Mutations in a minibinder directed at a Cof-like hydrolase

The starting design is a 92-residue minibinder that rests its third and fourth helices against a Cof-like hydrolase from Eubacteriales, shown here as what may be one domain of the protein. All structures and binding outcomes below are predicted by computation, and none is measured.

Target sequence: MDIKCIALDLDRTTLNAQGKLSKANEEAIRKAVAKGIHVCIASGRAFDTLPQDVVSIPGIEYAITSNGAAVYRIQDKQCLRSYVLTEQSVKKILELTKDFPVTYEGFIRGTAYAAKEYIEDPVKFGATEHAVAYVQSTRHLQDDIVSFLKQHDDELDSMDIVVKDEAQKQKVIEVLKAEVEDIYITSSISQLVEISYKDAGKRSGVKFITEYLGLNPKQVAAFGDADNDIDMLEYAGCGIAMENASNGLLAVADVVTLHHDRDGVAYALKNILKCID

Starting binder sequence: MEEEDREEVEDILRRLREADEDDEEVQEEAASELIEIARRKLERRGVDNVDEEELAELVAMLVRFLKVNGNASVEKAMDTLDGIVDFIESQQ

The predicted pose of the binder on its target:
């Protein structure tokens, strides 16, 4: 296998249980770069919310963000491709979900905005204790998130519906899939329904980068852990699931690597892809 | 010897595919057989001091993957097992 590009999911893949990049994974990524392999991030996170200890590594070139809605070149922060939700979709989403026990986030050109109540107490809304600092440090507070989203309904990279209760989450997903035509729905985090334009998805982001670089999908390896990674792993010539991956992702992957808290990315680069020493 | 290992892995895959998802006995048998294959590969490389607990953990990962992924080929299972062997050897 002649790998020329690797696409890296972050949370529960490249980052450890503390949300940090381990020395082993960093060293392996640097070695891959030294061998001329292109490295891109593929994340549900918005560009301005990406962890600095990953984006600061020399040679990580591209970030597929907001589950593929926006693709950036990291060096100069240029948006290379973007899909925005239509104003019709945003209006419909807000109308359809107004009577559910939910709140919202919105993302505009890589910047995250969230409801005041969610930022002030993320655990109350279903976030884990570990995510509190992330939410509080990366979101711009909005006193009236619904009015904000209506005001900006033609420029959203994506939006999240924050819903703690799993049964309500599934009802929201069902209603949106039935009633809103031009959207892509995924969930990489239990309390979030993540919504982008229909042509988004990590697959579309990786495909864009692959074509942008003049590469064949067979030259791409992709790493992931969750169902929002399925389309990306199926596209890549080598789809690598973490040991901690969902059964849905394991079912479509080409190979499995170690747990994200045991340097599974470094392990795979050395022992599976054999693209570093 | 590689042909024998391949035939054993092929048989393991077949049995895992035929078993119910909750059949722990088949998974335990698969793990034991894969560990034995890995031990023979390590012996052929002259590796004396194998971390048995680590080997068992890595093989358990492979068994779960093979159980869930109905499309895994014998070649990919062999490649993954060889990666485990390489990793265990490197721990010496």
């Amino acid at each position: 296998m002649d790998i020329k590009c690797i696409a890296l999911d972050l949370d529960r893949t490249t980052l450890n249980a503390q949300g940090k990049l381990s020395k082993a994974n960093e060293e392996a990524i640097r070695k891959a770069v030294a061998k001329g392999i292109h490295v891109c991030i593929a994340s549900g996170r918005a560009f301005d919310t990406l962890p600095q200890d990953v984006v600061s590594i020399p040679g990580i070139e591209y970030a597929i963000t907001s589950n593929g809605a926006a693709v950036y070149r990291i060096q100069d922060k240029q948006c290379l491709r973007s899909y925005v939700l239509t104003e019709q979709s945003v209006k419909k989403i807000l109308e359809l979900t107004k009577d559910f026990p939910v709140t919202y986030e919105g993302f505009i050109r890589g910047t995250a905005y969230a409801a005041k109540e969610y930022i002030e107490d993320p655990v109350k809304f279903g976030a884990t204790e570990h995510a509190v600092a992330y939410v509080q440090s990366t979101r711009h507070l909005q006193d009236d998130i619904v009015s904000f989203l209506k005001q900006h309904d033609d420029e959203l990279d994506s939006m999240d519906i924050v819903v703690k209760d799993e049964a309500q989450k599934q009802k929201v997903i069902e209603v949106l899939k039935a009633e809103v035509e031009d959207i892509y729905i995924t969930s990489s985090i239990s309390q979030l329904v993540e919504i982008s334009y229909k042509d988004a998805g990590k697959r579309s982001g990786v495909k864009f980068i692959t074509e942008y670089l003049g590469l064949n999908p067979k030259q791409v390896a992709a790493f992931g852990d969750a169902d929002n990674d399925i389309d990306m792993l199926e596209y890549a010539g080598c789809g690598i699931a973490m040991e901690n991956a969902s059964n849905g992702l394991l079912a479509v992957a080409d190979v499995v690597t170690l747990h994200h808290d045991r340097d599974g990315v470094a392990y795979a680069l050395k022992n599976i892809l054999k693209c570093i020493d | 010897m590689e042909e024998e290992d391949r035939e054993e892995v092929e048989d393991i895959l077949r049995r895992l595919r035929e078993a119910d998802e909750d059949d722990e006995e088949v998974q335990e048998e698969a793990a034991s057989e894969l560990i034995e294959i890995a031990r023979r590969k390590l012996e052929r490389r002259g590796v004396d001091n194998v971390d048995e607990e680590e080997l068992a953990e890595l093989v358990a990962m492979l068994v779960r993957f093979l159980k869930v992924n109905g499309n895994a080929s014998v070649e990919k299972a062999m490649d993954t097992l060889d990666g485990i062997v390489d990793f265990i050897e490197s721990q010496q």

On binder helix 3, M61 and F65 cover the target strand V255 to T257, while E54 and E57 form salt bridges with target R262. Binder R64, V68 and N69 meet the helix and loops around target N247. Binder helix 4 reaches target D254, Y267 and K274. Each mutant is compared with the baseline, the best design up to that point.

(1) With E to H at position 57 and F to Y at position 87, predicted affinity is higher. On binder helix 3, H57 trades a salt bridge with target R262 for hydrogen bonds to R262 and E243. On helix 4, Y87 lies against target Y267 as F87 did. Neither mutation can be credited alone, and both enter the baseline.

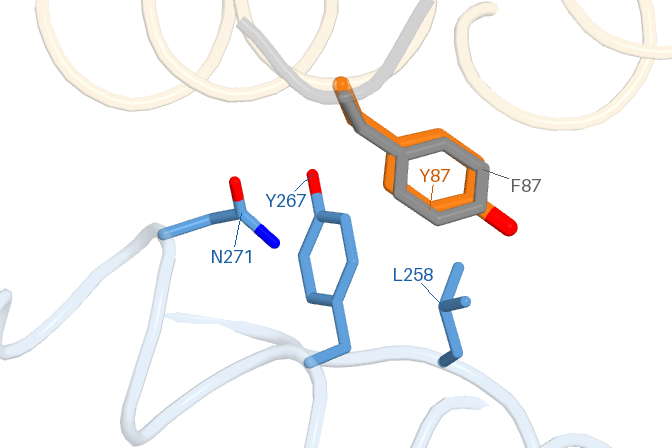
F to Y at position 87 near target L258, Y267 and N271, with the old side chain gray, the new one orange and target residues blue. These views use one predicted model apiece and draw its polar contacts as dashes; the text counts only contacts that most of the models share.

(2) The mutant with L to F at position 58 and Y to I at position 87 scores far below the baseline. Binder F58 keeps target L258 and adds R262, while I87 touches both Y267 and L258. Binder F65 loses target A253. Crowding at 58 or loss of the ring at 87 could be responsible.

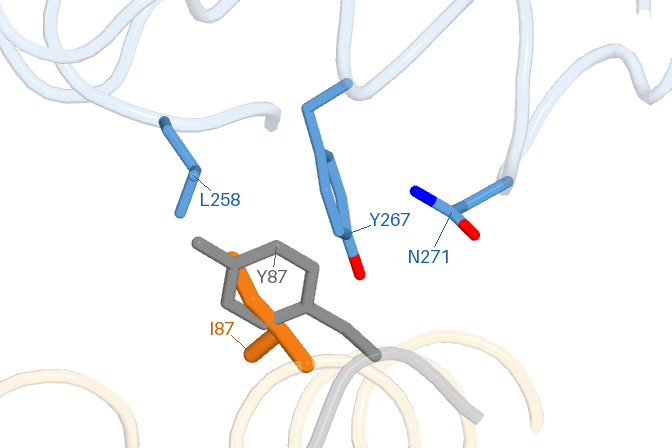
Y to I at position 87, with target L258, Y267 and N271.

(3) V to I at position 68 leaves predicted affinity about the same. The longer side chain meets the same target helix residues, N247, L250 and A251, so its extra carbon seems to add little. Binder R64 loses its hydrogen bond to the backbone of target A245. The baseline keeps V68.

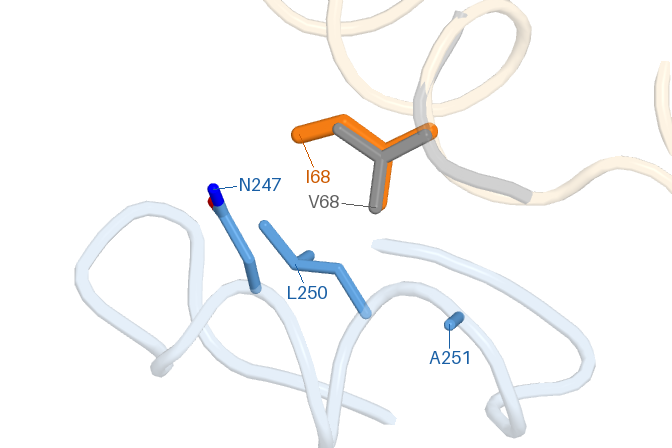
V to I at position 68, beside target N247, L250 and A251.

(4) Combining M to R at position 61 with F to M at position 65 gives a much lower predicted affinity. In the baseline, these binder residues cover the largely nonpolar surface from target A253 to L258. The mutant cannot be placed reliably, so its contacts are unknown. Adding a charge and removing a ring are both plausible causes.

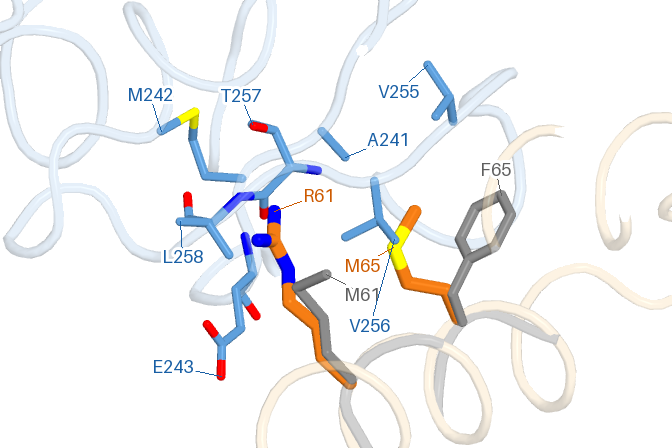
M to R at position 61 and F to M at position 65, laid onto the baseline pose near target E243 and V255 to L258.

(5) E to R at position 54, together with Y to S at position 87, scores well below the baseline. Binder R54 gives up the salt bridge to target R262 and only grazes L258 and Y267. Binder S87 still meets target Y267, but with a far smaller side chain. Charge reversal and reduced packing may both contribute.

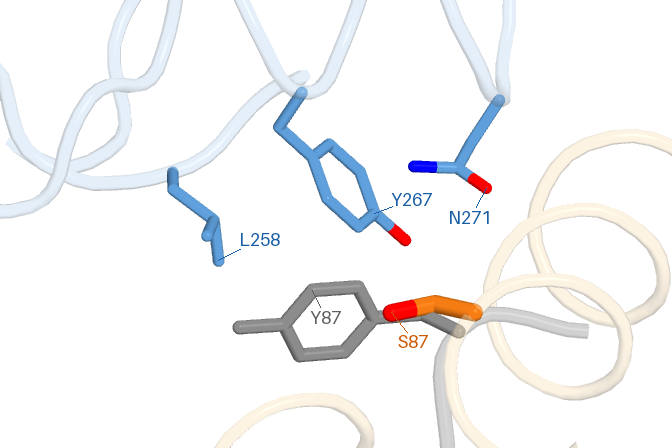
Y to S at position 87, with target L258, Y267 and N271.

(6) For E to K at position 54 with F to W at position 65, predicted affinity is much lower. Binder K54 loses target R262 and finds no stable partner. The larger W65 keeps target V255 and V256, exchanges A253 for D254 and hydrogen-bonds to the L250 backbone. Binder K76 no longer packs against D254. Both mutants with a positive charge at 54 fare poorly, although each carries another mutation.

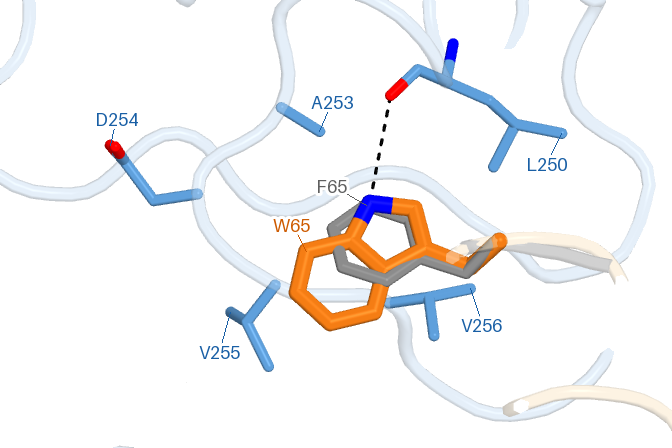
F to W at position 65, among target L250 and A253 to V256.

(7) K to R at position 76 scores level with the baseline. Either side chain extends from binder helix 4 to lie against target D254 and form a salt bridge with it, which suggests that both supply the charge equally well. K76 stays.

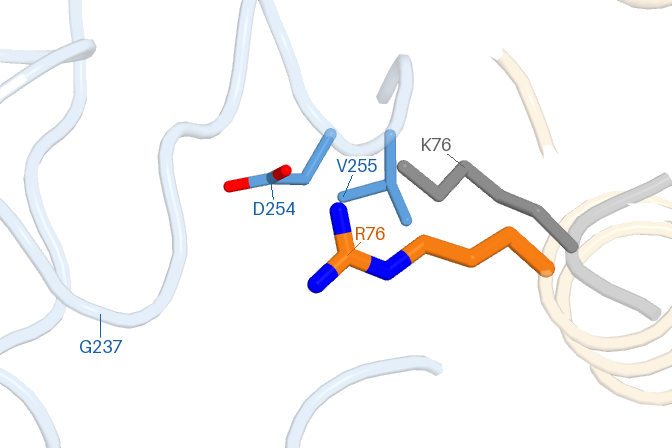
K to R at position 76, near target G237, D254 and V255.

(8) L to Y at position 58 and F to N at position 65 put the mutant far below the baseline. No dependable binding pose emerges. A bulky ring replaces the binder leucine that met target L258, and a small polar amide replaces the ring over target V255 and V256. Either could disrupt nonpolar packing.

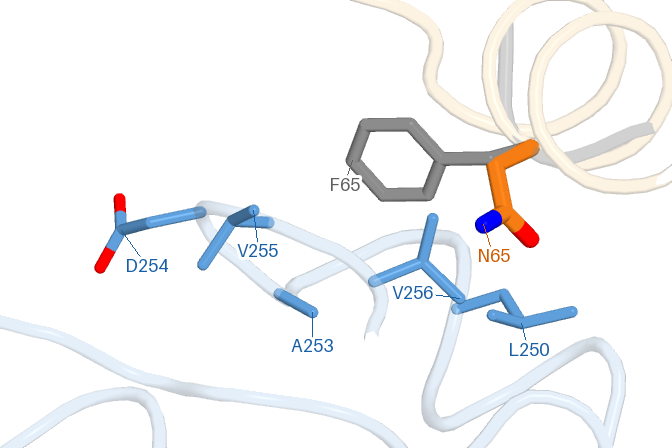
F to N at position 65, overlaid on the baseline pose with target L250 and A253 to V256.

(9) On its own, M to R at position 61 makes predicted affinity much lower. Again the binder's placement is uncertain, so this mutation suffices to reproduce the loss in mutant 4. Methionine fits against target E243, V256, T257 and L258. Arginine probably brings a charge into a space too enclosed for it, despite the acidic E243 nearby.

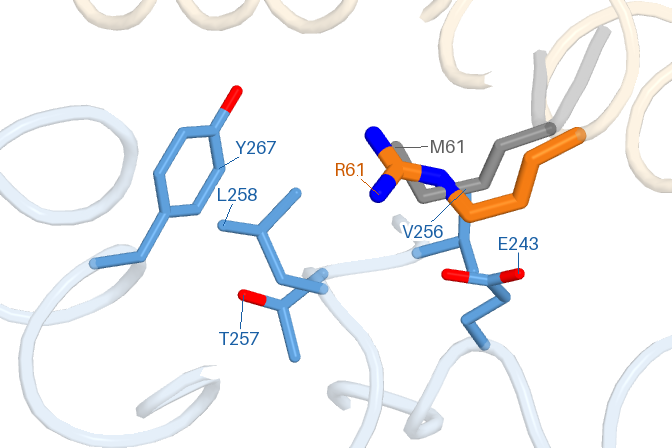
M to R at position 61, with target E243, V256, T257, L258 and Y267.

(10) The pairing of F to Y at position 65 and N to K at position 69 scores about the same as the baseline. Binder Y65 preserves the ring's contacts, adds target L250 and hydrogen-bonds to the backbone of A253 and D254. In the following loop, K69 keeps backbone bonds to target A251 and A253 but not L250. Binder K76 loses its packing against D254. Gains and losses may cancel, and neither mutation is retained.

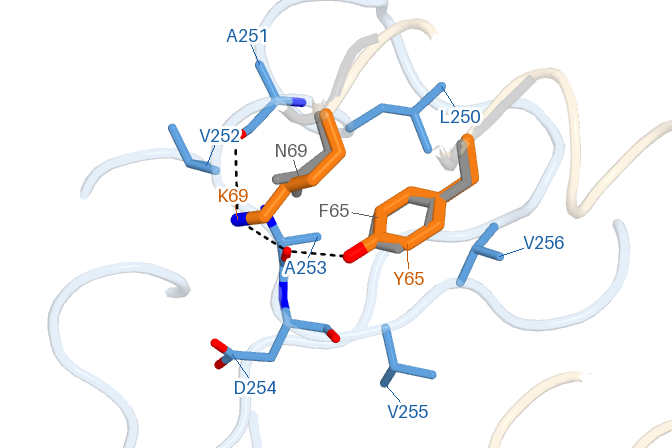
F to Y at position 65 and N to K at position 69, along target L250 to V256.

(11) D to M at position 79 scores above the baseline. The aspartate on binder helix 4 had no consistent partner, whereas methionine reaches target M1, V255 and I272. A flexible, greasy side chain likely suits this nonpolar patch better than a short acid. Binder F65 also gains target D254, while R64 loses its bond to A245. M79 is carried forward.

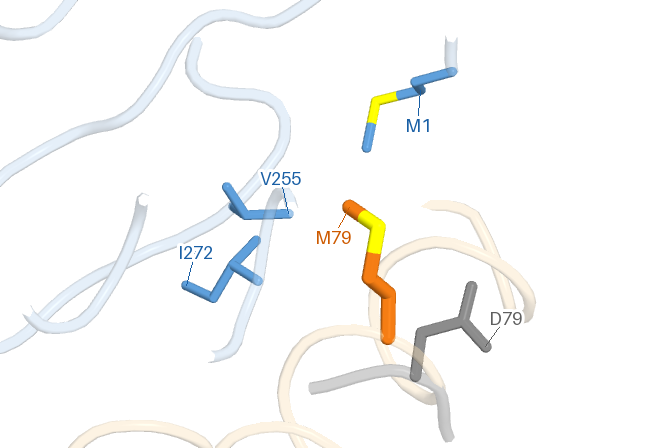
D to M at position 79, with target M1, V255 and I272.

(12) Predicted affinity is far lower with F to P at position 65. The binder's ring spanned target L250 and A253 to V256, but proline touches only V256. Binder V68, N69 and M79 lose contacts too, and a new bond from K76 to the backbone of target G237 does not compensate. Proline removes much of the packing surface and may also distort helix 3.

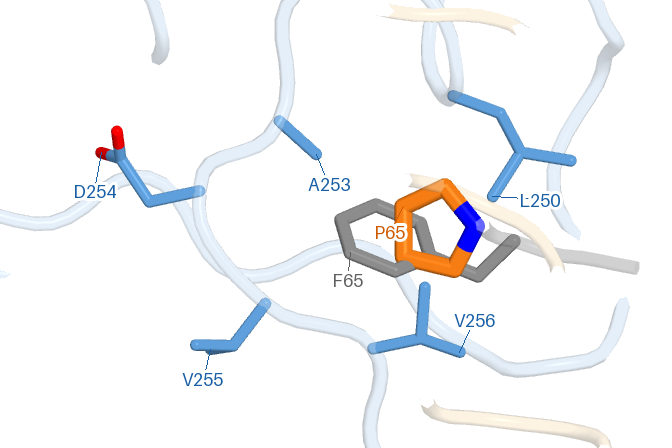
F to P at position 65, facing target L250 and A253 to V256.

(13) H to L at position 57 makes no clear difference to predicted affinity. Binder L57 forms no lasting contact in place of the hydrogen bonds to target E243 and R262. Those bonds therefore seem dispensable here, although the baseline keeps H57.

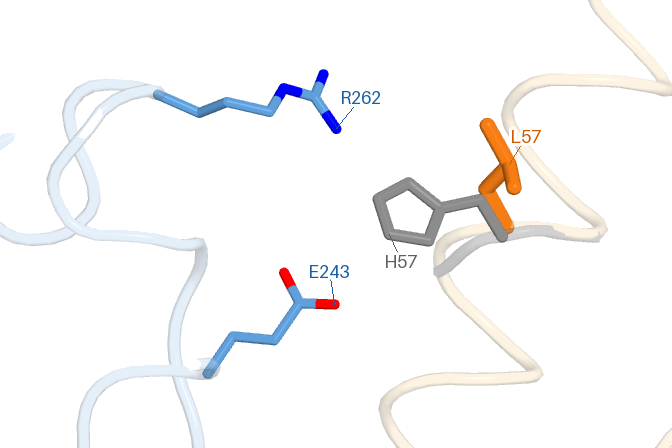
H to L at position 57, near target E243 and R262.

(14) With V to G at position 68, the mutant scores on a par with the baseline. Glycine merely brushes target A251. Binder R64 exchanges its hydrogen bonds to target N247 and the E243 backbone for a salt bridge with E243, and N69 loses its bond to A251. The valine's packing appears to contribute little, or the new salt bridge offsets its loss. V68 remains.

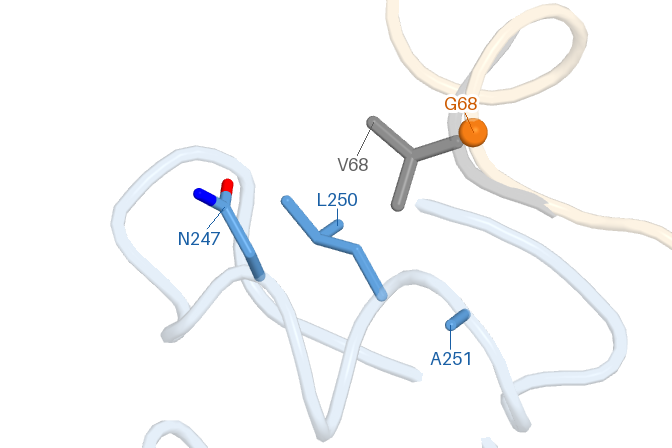
V to G at position 68, with target N247, L250 and A251.

(15) Predicted affinity is essentially unchanged by V to A at position 68. Alanine retains only target L250. Binder R64 regains the backbone of target A245, and H57 loses R262. Alongside the isoleucine and glycine results, this suggests that size matters little at 68. The baseline stands.

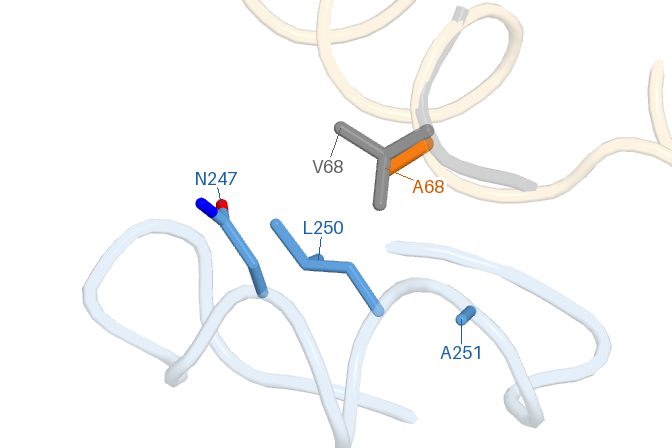
V to A at position 68, beside target N247, L250 and A251.

(16) A to L at position 72 gives a higher predicted affinity. Alanine in the binder loop between helices 3 and 4 made no regular contact, but leucine reaches target D254. It probably extends the buried surface at the interface edge, which seems to outweigh binder M79 losing target I272. L72 joins the baseline.

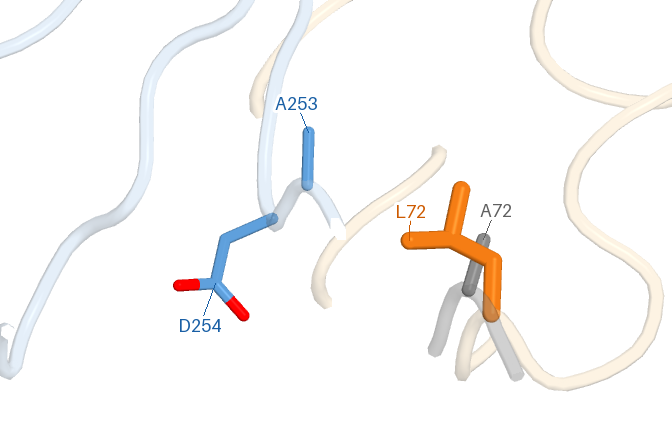
A to L at position 72, next to target A253 and D254.

Mutant 16 is the best design overall, combining H57, L72, M79 and Y87. It scores far above the starting design, and its interface is predicted with confidence.

Final binder sequence: MEEEDREEVEDILRRLREADEDDEEVQEEAASELIEIARRKLERRGVDNVDEEELAHLVAMLVRFLKVNGNLSVEKAMMTLDGIVDYIESQQ

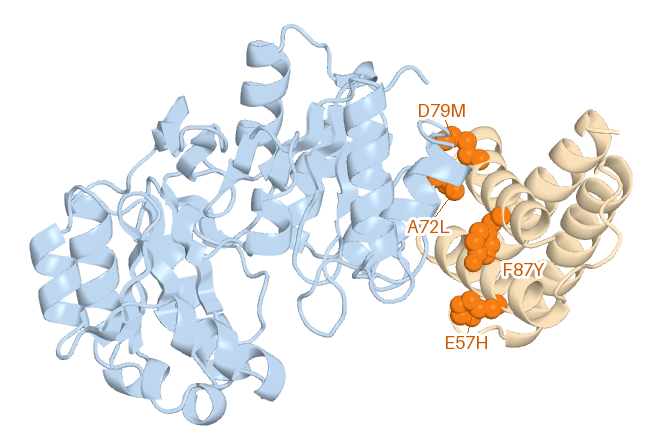
The final complex, with the target pale blue, the binder pale orange and side chains that differ from the start as orange spheres.

The predictions favor a nonpolar core over the target strand V255 to T257, with methionine at binder position 61 and a phenylalanine-sized ring at 65. They also favor extending that core with methionine at 79, toward target M1 and V255, and leucine at 72, against D254.

Around the core, the best model pairs binder E54 with target R262, a positive residue at 76 with D254, and D86 with K274. Binder R64 and N69 bond to the target backbone, while Y87 and the backbone of G83 and I84 engage target Y267. Of these, only 76 is varied alone. Positions 57 and 68 tolerate the substitutions tried.

The clearest changes to avoid are arginine at 61 and proline at 65. A positive charge at 54, an aromatic residue at 58, a non-aromatic residue at 87, and methionine, asparagine or tryptophan at 65 also accompany large predicted losses, though only in double mutants.